# An antibody Fv against an archaeal muconolactone isomerase domain

The surface covered in this run belonged to an archaeal muconolactone isomerase domain-containing protein. It comprised a strand running into a long loop, the helix that follows, a glycine-containing loop, and the edges of neighbouring strands.

Target sequence: MARFLILWRVDTMKVPESPEEQMTLSTKLMNMVKEDLKRGMLDWGGFVGGHVGYAIAEGTEQEIALALAKYSPYIKFKVNPVLSVSQVDEIMKAMSKA

Starting Fv: VH: QVQLQQPGADLVRPGVSVKLSCKASGYISEDDNMNWVKQRPGQGLEWIGMINLDSGSTRLSQKFKDKATLTVDKSSSTAYMQLSSPTSEDSAVYYCARSSGDNLAFEYWGQGTLVTVSA VL: DIVLTQSPASLTVSLGQRATISCRASKSFSLFGSSTIEWYQQKPGQPPKLLIYRTSTLQSGIPARFSGSGSRTDFTLTINPVEADDVATYYCQQVLAGFYTFGGGTKLEIK

Structure prediction before any mutation:
């Protein structure tokens, strides 16, 4: 079980060309994000004015990869494991015990 | 550092296809696209299309779908644009410009290739 | 199709004054966000140079006298104060679903 910072971006080569289809896709993807938030995703956000953003989630790498697969091919992801404040604090304490 | 190298000029006979090159140097991400832009003398900028430098996927403006073909050679980091059946309307400076998945703006530009279609 | 309408087509200002260039987009839709716009400067015989992206973010190395603003369909490039080096043609640009469009350009001159 680890915490991940997930960086998402729209793959502009994969989204539909028509505005009507784009609006339909946007609605579908946003509803999927809302469901993920209900099921335990910790946070989701978009960078202002852009096609990029972030999410924060916890799980195994396999669980995260499966949860992100449903956004294919429209959204690409970079998945980064992260340390919490308490984990950093424990590392600092372990380093000072010698 | 990113640099885009284009030949300065190309003299082309009507009806003889021409293939323009744009060689990228520096780091290339799988999310980077090469864009092609046309500018006729004394006129504005016209976007032709783009190609992903890793996958070769393309998007072309409707105006250029039957005029331009975009390809990439990943081993040499070189993007190509072929103009089919050139006419005097195709005489212009053609720029390549690079965009990324993080920033859709055209941050890096080549110096442009002047294509002259003559008899 | 997106149409970007720039106004004015040409603009003459005195050195040290404010120049304002308008760009109007025919549509304001973007997947997951508001429409944004890019601004480029082009001098004769040179490729365009990026000035501003995402409507208001200044590109690295561009002087702070350039600024961008706007939302939805109405966008503005402001140059204040105008300097001699600013004599150029300025283009706005927008992208929708991987399809780019440029405005018609605005030529800036100093009297």
């Amino acid at each position: 079980m680890a915490r991940f910072l997930i960086l998402w971006r729209v793959d502009t080569m994969k989204v539909p060309e028509s505005p009507e289809e784009q609006m339909t896709l946007s609605t579908k993807l946003m509803n999927m994000v809302k469901e993920d938030l209900k099921r335990g995703m910790l946070d989701w956000g978009g960078f202002v004015g852009g096609h990029v953003g972030y999410a924060i989630a916890e799980g195994t790498e396999q669980e995260i990869a499966l949860a992100l697969a449903k956004y294919s091919p429209y959204i690409k992801f970079k998945v980064n494991p992260v340390l919490s404040v308490s984990q950093v604090d424990e590392i600092m304490k372990a380093m000072s015990k010698a | 550092q990113v640099q885009l190298q284009q030949p300065g000029a190309d003299l082309v006979r009507p009806g003889v296809s021409v293939k323009l090159s744009c060689k990228a140097s520096g780091y290339i991400s799988e999310d980077d696209n090469m864009n092609w832009v046309k500018q006729r003398p004394g006129q504005g900028l016209e976007w032709i299309g783009m190609i992903n430098l890793d996958s070769g996927s393309t998007r072309l403006s409707q105006k250029f779908k039957d005029k331009a073909t975009l390809t990439v050679d990943k081993s040499s980091s070189t993007a190509y644009m072929q103009l089919s059946s050139p006419t005097s309307e195709d005489s212009a400076v053609y720029y390549c410009a690079r965009s990324s998945g993080d920033n859709l703006a055209f941050e890096y530009w080549g110096q442009g290739t002047l294509v002259t279609v003559s008899a | 199709d997106i149409v970007l309408t720039q106004s004015p087509a040409s603009l003459t200002v005195s050195l040290g004054q404010r120049a304002t260039i308008s760009c109007r987009a025919s549509k304001s839709f973007s997947l997951f966000g508001s429409s944004t716009i890019e601004w480029y400067q082009q001098k004769p015989g040179q490729p365009p140079k990026l000035l501003i992206y995402r409507t208001s973010t200044l590109q690295s190395g561009i002087p702070a006298r350039f600024s961008g603003s706007g939302s939805r369909t109405d966008f503005t490039l402001t140059i204040n104060p105008v300097e001699a080096d600013d004599v150029a043609t300025y283009y706005c640009q927008q992208v929708l679903a991987g399809f780019y469009t440029f405005g018609g350009g605005t030529k800036l001159e100093i009297k």

All structures and binding outcomes here came from computation, and none was measured. Binder residues carry H: or L: for the heavy or light chain and are numbered sequentially along each chain, without an antibody numbering scheme. Target residues have no prefix. Each mutant was compared with the parent, the best design at that point. The starting Fv could not be placed reliably on the target.

## 1. H:D31->A and H:I51->L

With H:D31->A in CDR-H1 and H:I51->L in CDR-H2, the Fv was predicted to bind about equally well. H:A31 grazed R9 and H:L51 grazed M13, so neither offered much grip. The starting design remained the parent.

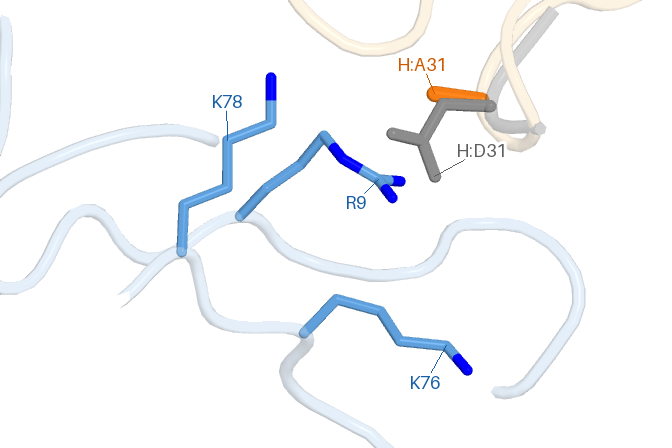
H:D31->A near R9, K76 and K78, with the old side chain gray, the new one orange and target residues blue. These views use one predicted model apiece and draw its polar contacts as dashes; the text goes by what most predictions agree on, which may be fewer bonds.

## 2. H:S57->E and L:S34->F

For H:S57->E in CDR-H2 and L:S34->F in CDR-L1, predicted binding improved. The Fv now had a defined position, with H:E57 lying against M13 and forming a salt bridge to K14, while L:F34 just reached G50. The charge pair was the more obvious explanation, although neither substitution was tested alone. Both were carried forward.

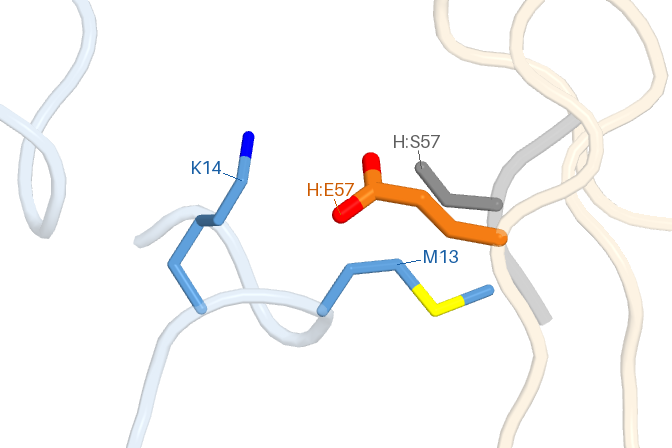
H:S57->E beside M13 and K14.

## 3. H:I51->V and L:L31->I

Introduced into the new parent, H:I51->V and the CDR-L1 substitution L:L31->I preserved predicted binding. H:51 stayed at the fringe of M13. L:L31 had nestled against V10, L25, S26 and L29, with a backbone hydrogen bond to S26, whereas isoleucine met V10 and Q22. The shift brought no advantage, and the parent stood.

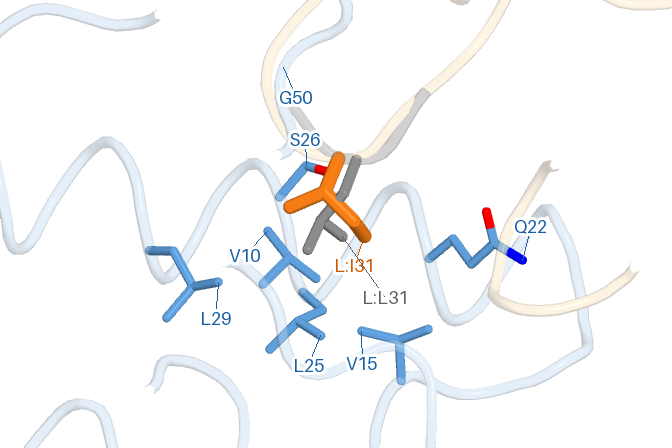
L:L31->I among V10, Q22, L25, S26 and L29.

## 4. L:L31->Y and L:R54->K

When L:L31->Y was modelled with L:R54->K in CDR-L2, the complex was essentially unaffected. Tyrosine also traded leucine's helix contacts for Q22 while keeping V10, and lysine brushed V48 and H51 where arginine had brushed V52. L:F32 lost V10 and I75, perhaps offsetting gains by L:F34, L:L96 and L:A97. Neither substitution was kept.

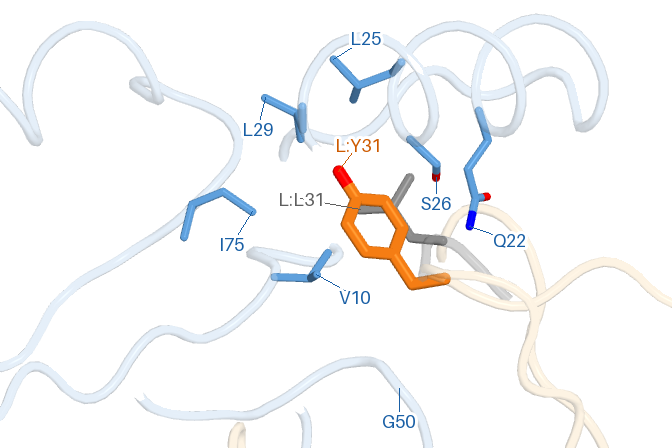
L:L31->Y with V10, Q22, L25, S26 and L29.

## 5. H:E57->D and H:R59->I

In CDR-H2, H:E57->D with H:R59->I was very harmful to predicted binding, and the model no longer settled on a placement. In the parent, H:R59 had leaned on M13 and hydrogen-bonded to the backbone of T12 and V15, which an isoleucine side chain cannot do. The shorter aspartate may also have struggled to reach K14. The pair was discarded.

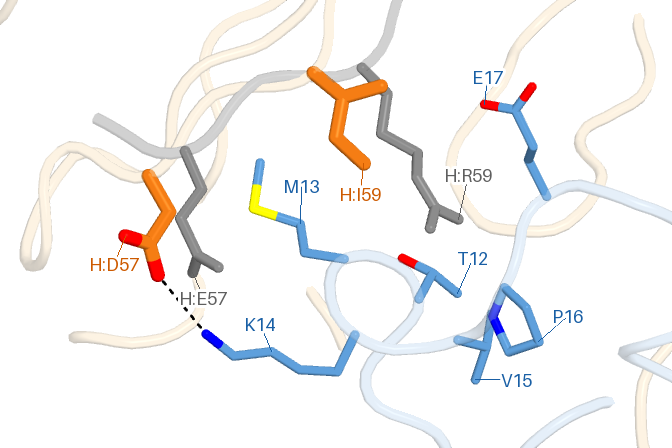
H:E57->D and H:R59->I along the loop from T12 to E17.

## 6. H:D102->T and L:L31->I

Combining H:D102->T in CDR-H3 with L:L31->I gave a binder likely on par with the parent. Threonine replaced a salt bridge to R9 with glancing contacts to R9, H51 and V52, while L:I31 met V10, V15, Q22 and S26. That salt bridge therefore looked dispensable, at least in this combination. The parent was retained.

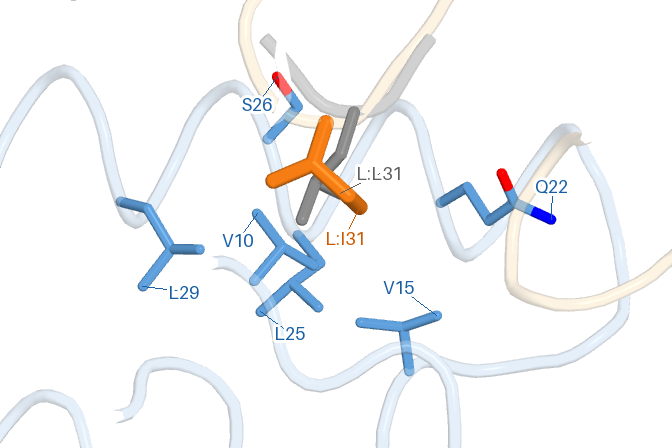
L:L31->I beside V10, V15, Q22 and S26.

## 7. L:T36->A and L:F99->L

With L:T36->A in CDR-L1 and L:F99->L in CDR-L3, the Fv was expected to bind equally well. The smaller side chains kept the original partners, G49 and E17 respectively, and H:R59 gained a salt bridge to E17. Neither position seemed to need its full bulk, but the parent stayed.

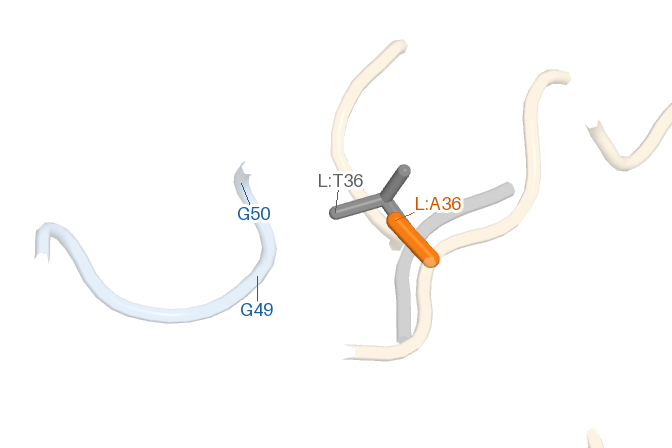
L:T36->A next to G49 and G50.

## 8. H:N52->Y and L:L96->F

For H:N52->Y in CDR-H2 and L:L96->F in CDR-L3, predicted binding became much worse, with no dependable docking. The original residues had only skimmed M13 and Q22 respectively, so lost contacts hardly explained it. One or both rings may have been too large for the space available. Both were dropped.

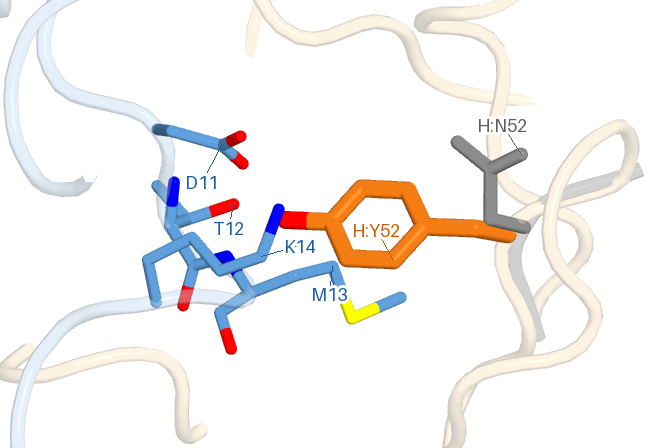
H:N52->Y laid onto the parent's pose, near D11, T12, M13 and K14.

## 9. L:T36->I and L:R54->K

Built into the parent, L:T36->I and L:R54->K left computed binding about where it was. Isoleucine rested on G49 as threonine had, and lysine found no lasting partner, suggesting that the positive charge there did little. Nearby, L:F32 exchanged I75 for S26, and L:L31 lost L25 and its hydrogen bond to S26. Nothing was carried forward.

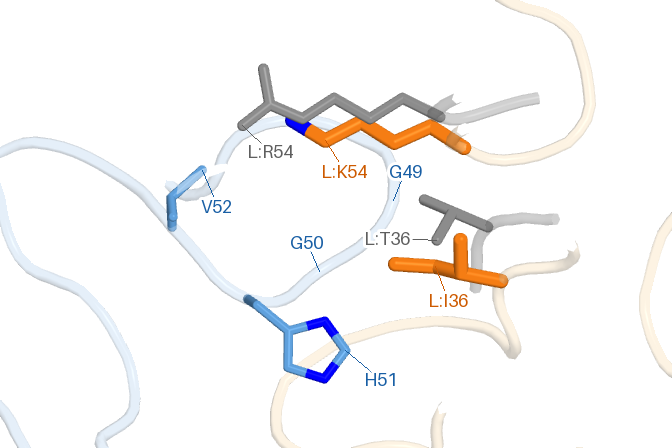
L:T36->I and L:R54->K beside G49, G50, H51 and V52.

## 10. H:M50->L and H:R59->I

When H:M50->L and H:R59->I were modelled in CDR-H2, the complex was destabilized and its arrangement became uncertain. Both original residues had lain against M13. This second setback involving H:R59->I pointed toward the arginine's backbone hydrogen bonds, though branched leucine may also have fitted less well than flexible methionine. The parent stood.

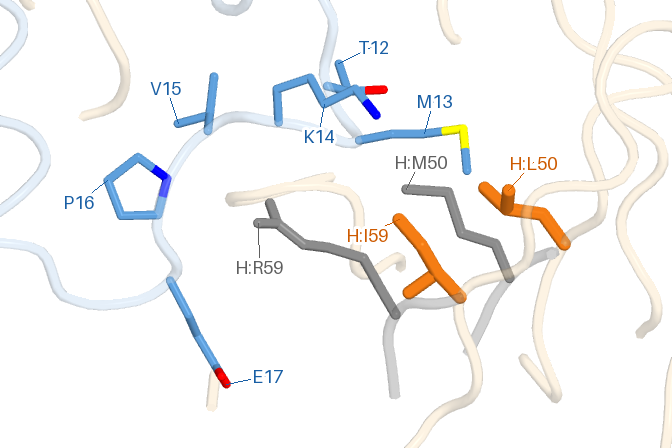
H:M50->L and H:R59->I facing T12, M13 and V15.

## 11. H:N33->D and H:E57->L

Pairing H:N33->D in CDR-H1 with H:E57->L was harmful to predicted binding and left no trustworthy placement. Leucine could not reproduce the salt bridge to K14. Aspartate also put a charge where H:N33 had lightly met T12 and M13, so either substitution could have been responsible. Neither was kept.

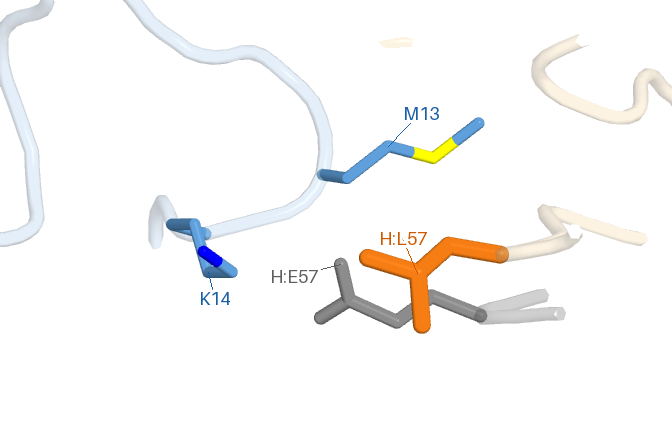
H:E57->L beside M13 and K14.

## 12. H:L104->V and L:F29->S

H:L104->V in CDR-H3 with L:F29->S in CDR-L1 gave a binder likely looser than the parent, again without a clear binding geometry. H:L104 had sat against T12 and H51, and L:F29 had covered Q22, M23 and S26 on the helix. Shrinking both probably removed useful buried surface, and the mutant was set aside.

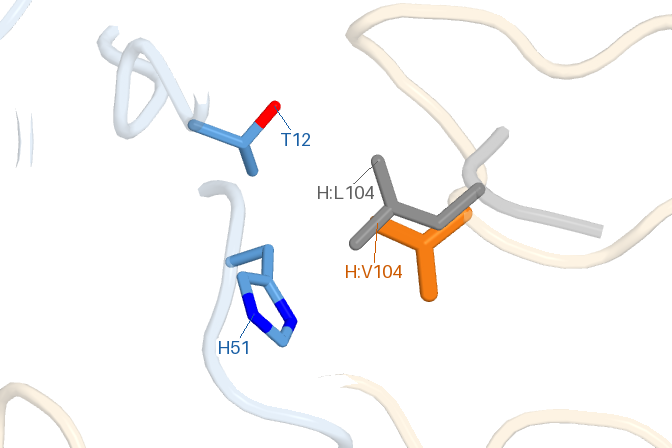
H:L104->V near T12 and H51.

## 13. L:L31->W and L:R54->F

With L:L31->W and L:R54->F, the Fv was predicted to bind far better. Tryptophan kept leucine's packing against V10, L25, S26 and L29 and added Q22 and G50. The backbone hydrogen bond to S26 gave way to a bond with the G50 backbone. The indole thus spanned helix and loop, as isoleucine and tyrosine had not.

L:F54 lay against V48 and G49, where arginine had merely brushed V52; glycine leaves the backbone exposed, which suits a flat ring. Elsewhere, H:E30 paired with K78, H:M50 reached T12 and L:I2 reached P19, while L:F32 and L:T36 lost contacts. The credit could not be divided, and both substitutions entered the parent.

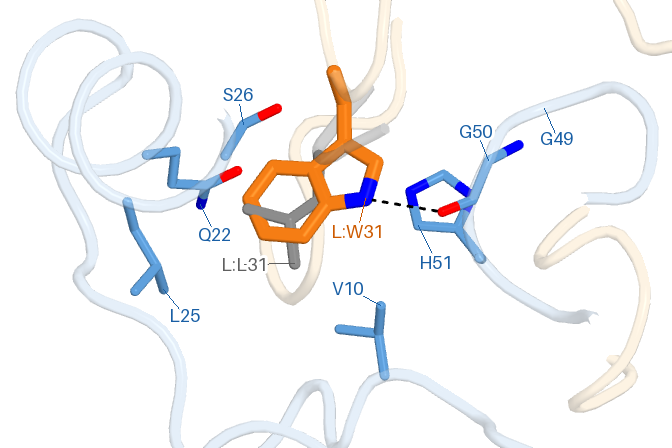
L:L31->W among V10, Q22, L25, S26 and G50.

## 14. H:R59->F and L:L96->F

For H:R59->F with L:L96->F, predicted binding got worse. H:F59 touched M13 and E17 but gave up the hydrogen bonds to the T12 and V15 backbone, suggesting that packing could not replace them. L:96 switched from P19 to H51, and neighbouring contacts rearranged. Both positions had featured in earlier setbacks, so the cause remained ambiguous. The parent was kept.

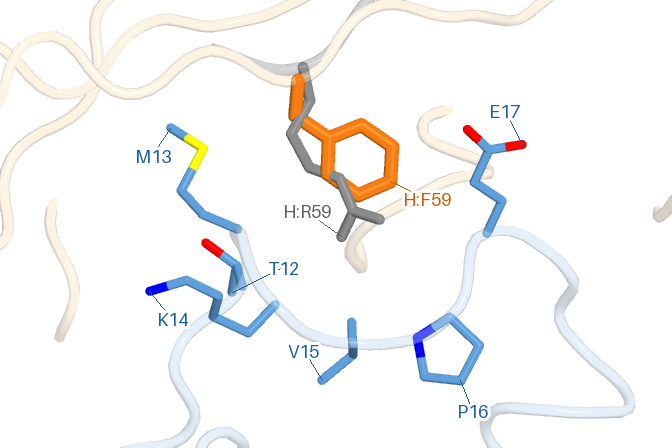
H:R59->F alongside T12, M13, V15 and E17.

## 15. L:F29->T and L:L96->M

Introduced together, L:F29->T and L:L96->M loosened predicted binding. Phenylalanine had covered P19, Q22 and M23, whereas threonine only grazed P19 and M23. Methionine kept P19 and added Q22, but L:W31 and L:F32 both lost G50, including the tryptophan's hydrogen bond. The ring at L:29 may have helped hold CDR-L1 in place. Neither substitution was retained.

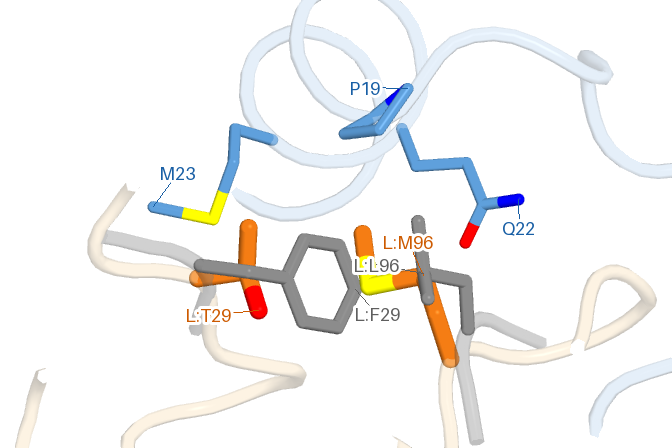
L:F29->T and L:L96->M near P19, Q22 and M23.

## 16. H:R59->Y and L:F54->M

When H:R59->Y and L:F54->M were modelled, the complex was strongly destabilized and could not be positioned reliably. The mutant gave up both the arginine that gripped the loop backbone and the ring over V48 and G49, plausibly weakening two separate anchors at once. The parent was unchanged.

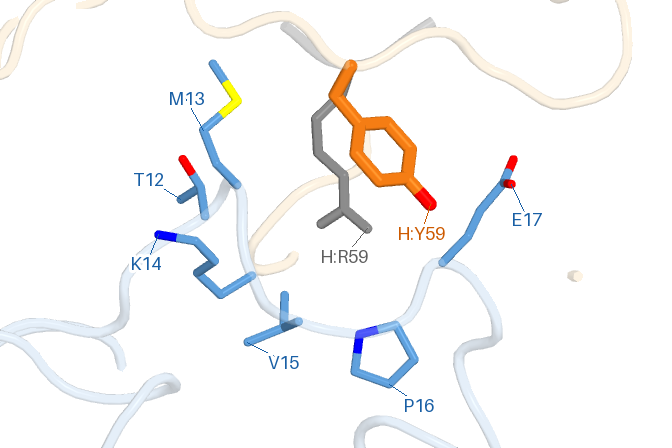
H:R59->Y at the loop from T12 to E17.

## 17. L:S28->N and L:F29->Y

In CDR-L1, L:S28->N with L:F29->Y was beneficial to predicted binding. Asparagine, like serine, only skimmed M23. Tyrosine kept P19 and M23 and exchanged Q22 for E20, adding a hydrogen bond there, which made it the likelier contributor.

H:R59 gained a hydrogen bond to the M13 backbone and contact with E17, and the L:D1 backbone bonded to E20. The H:E30–K78 and L:K27–E20 salt bridges were lost, as was the L:W31 contact with L29. Both substitutions were carried forward.

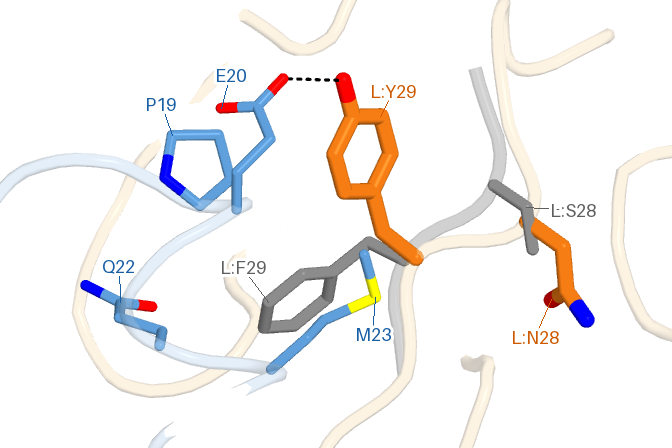
L:S28->N and L:F29->Y beside P19, E20, Q22 and M23.

## The best design

Mutant 17 was the best overall, with a confidently modelled interface and far better predicted binding than the start. It carried H:S57->E, L:S28->N, L:F29->Y, L:L31->W, L:S34->F and L:R54->F.

Final Fv: VH: QVQLQQPGADLVRPGVSVKLSCKASGYISEDDNMNWVKQRPGQGLEWIGMINLDSGETRLSQKFKDKATLTVDKSSSTAYMQLSSPTSEDSAVYYCARSSGDNLAFEYWGQGTLVTVSA VL: DIVLTQSPASLTVSLGQRATISCRASKNYSWFGFSTIEWYQQKPGQPPKLLIYFTSTLQSGIPARFSGSGSRTDFTLTINPVEADDVATYYCQQVLAGFYTFGGGTKLEIK

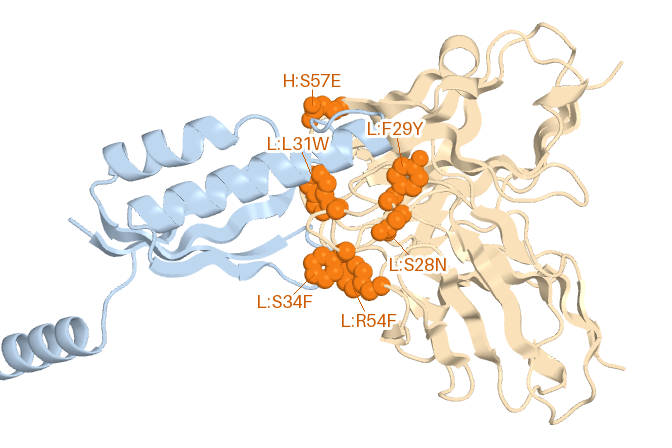
The whole final complex, with the target pale blue, the binder pale orange and side chains that differ from the start as orange spheres.

## What this target wants

The predictions favored a largely polar grip on the long loop. H:E57 supplied a long acidic side chain for K14, H:R59 donated hydrogen bonds to the backbone of T12, M13 and V15, and H:M50 and H:L104 added nonpolar packing. At the edges, H:D31 paired with R9 and K76, H:D102 with R9, and framework H:K65 with E17.

Over the helix and the glycine loop, they favored aromatic rings: tyrosine at L:29 for P19, E20 and M23, tryptophan at L:31 to bridge the helix and G50, and phenylalanines at L:34 and L:54 over V48 and G49. L:F32, never varied, covered W8, L29 and M30.

They argued against replacing H:E57 or H:R59, shrinking L:29 or H:104, and adding rings at H:52 or L:96. Modest changes at H:51, H:102, L:36 and L:99 made little predicted difference. Because every mutant carried two substitutions, these preferences remained inferences, best supported where several mutants agreed, as at H:59 and L:29.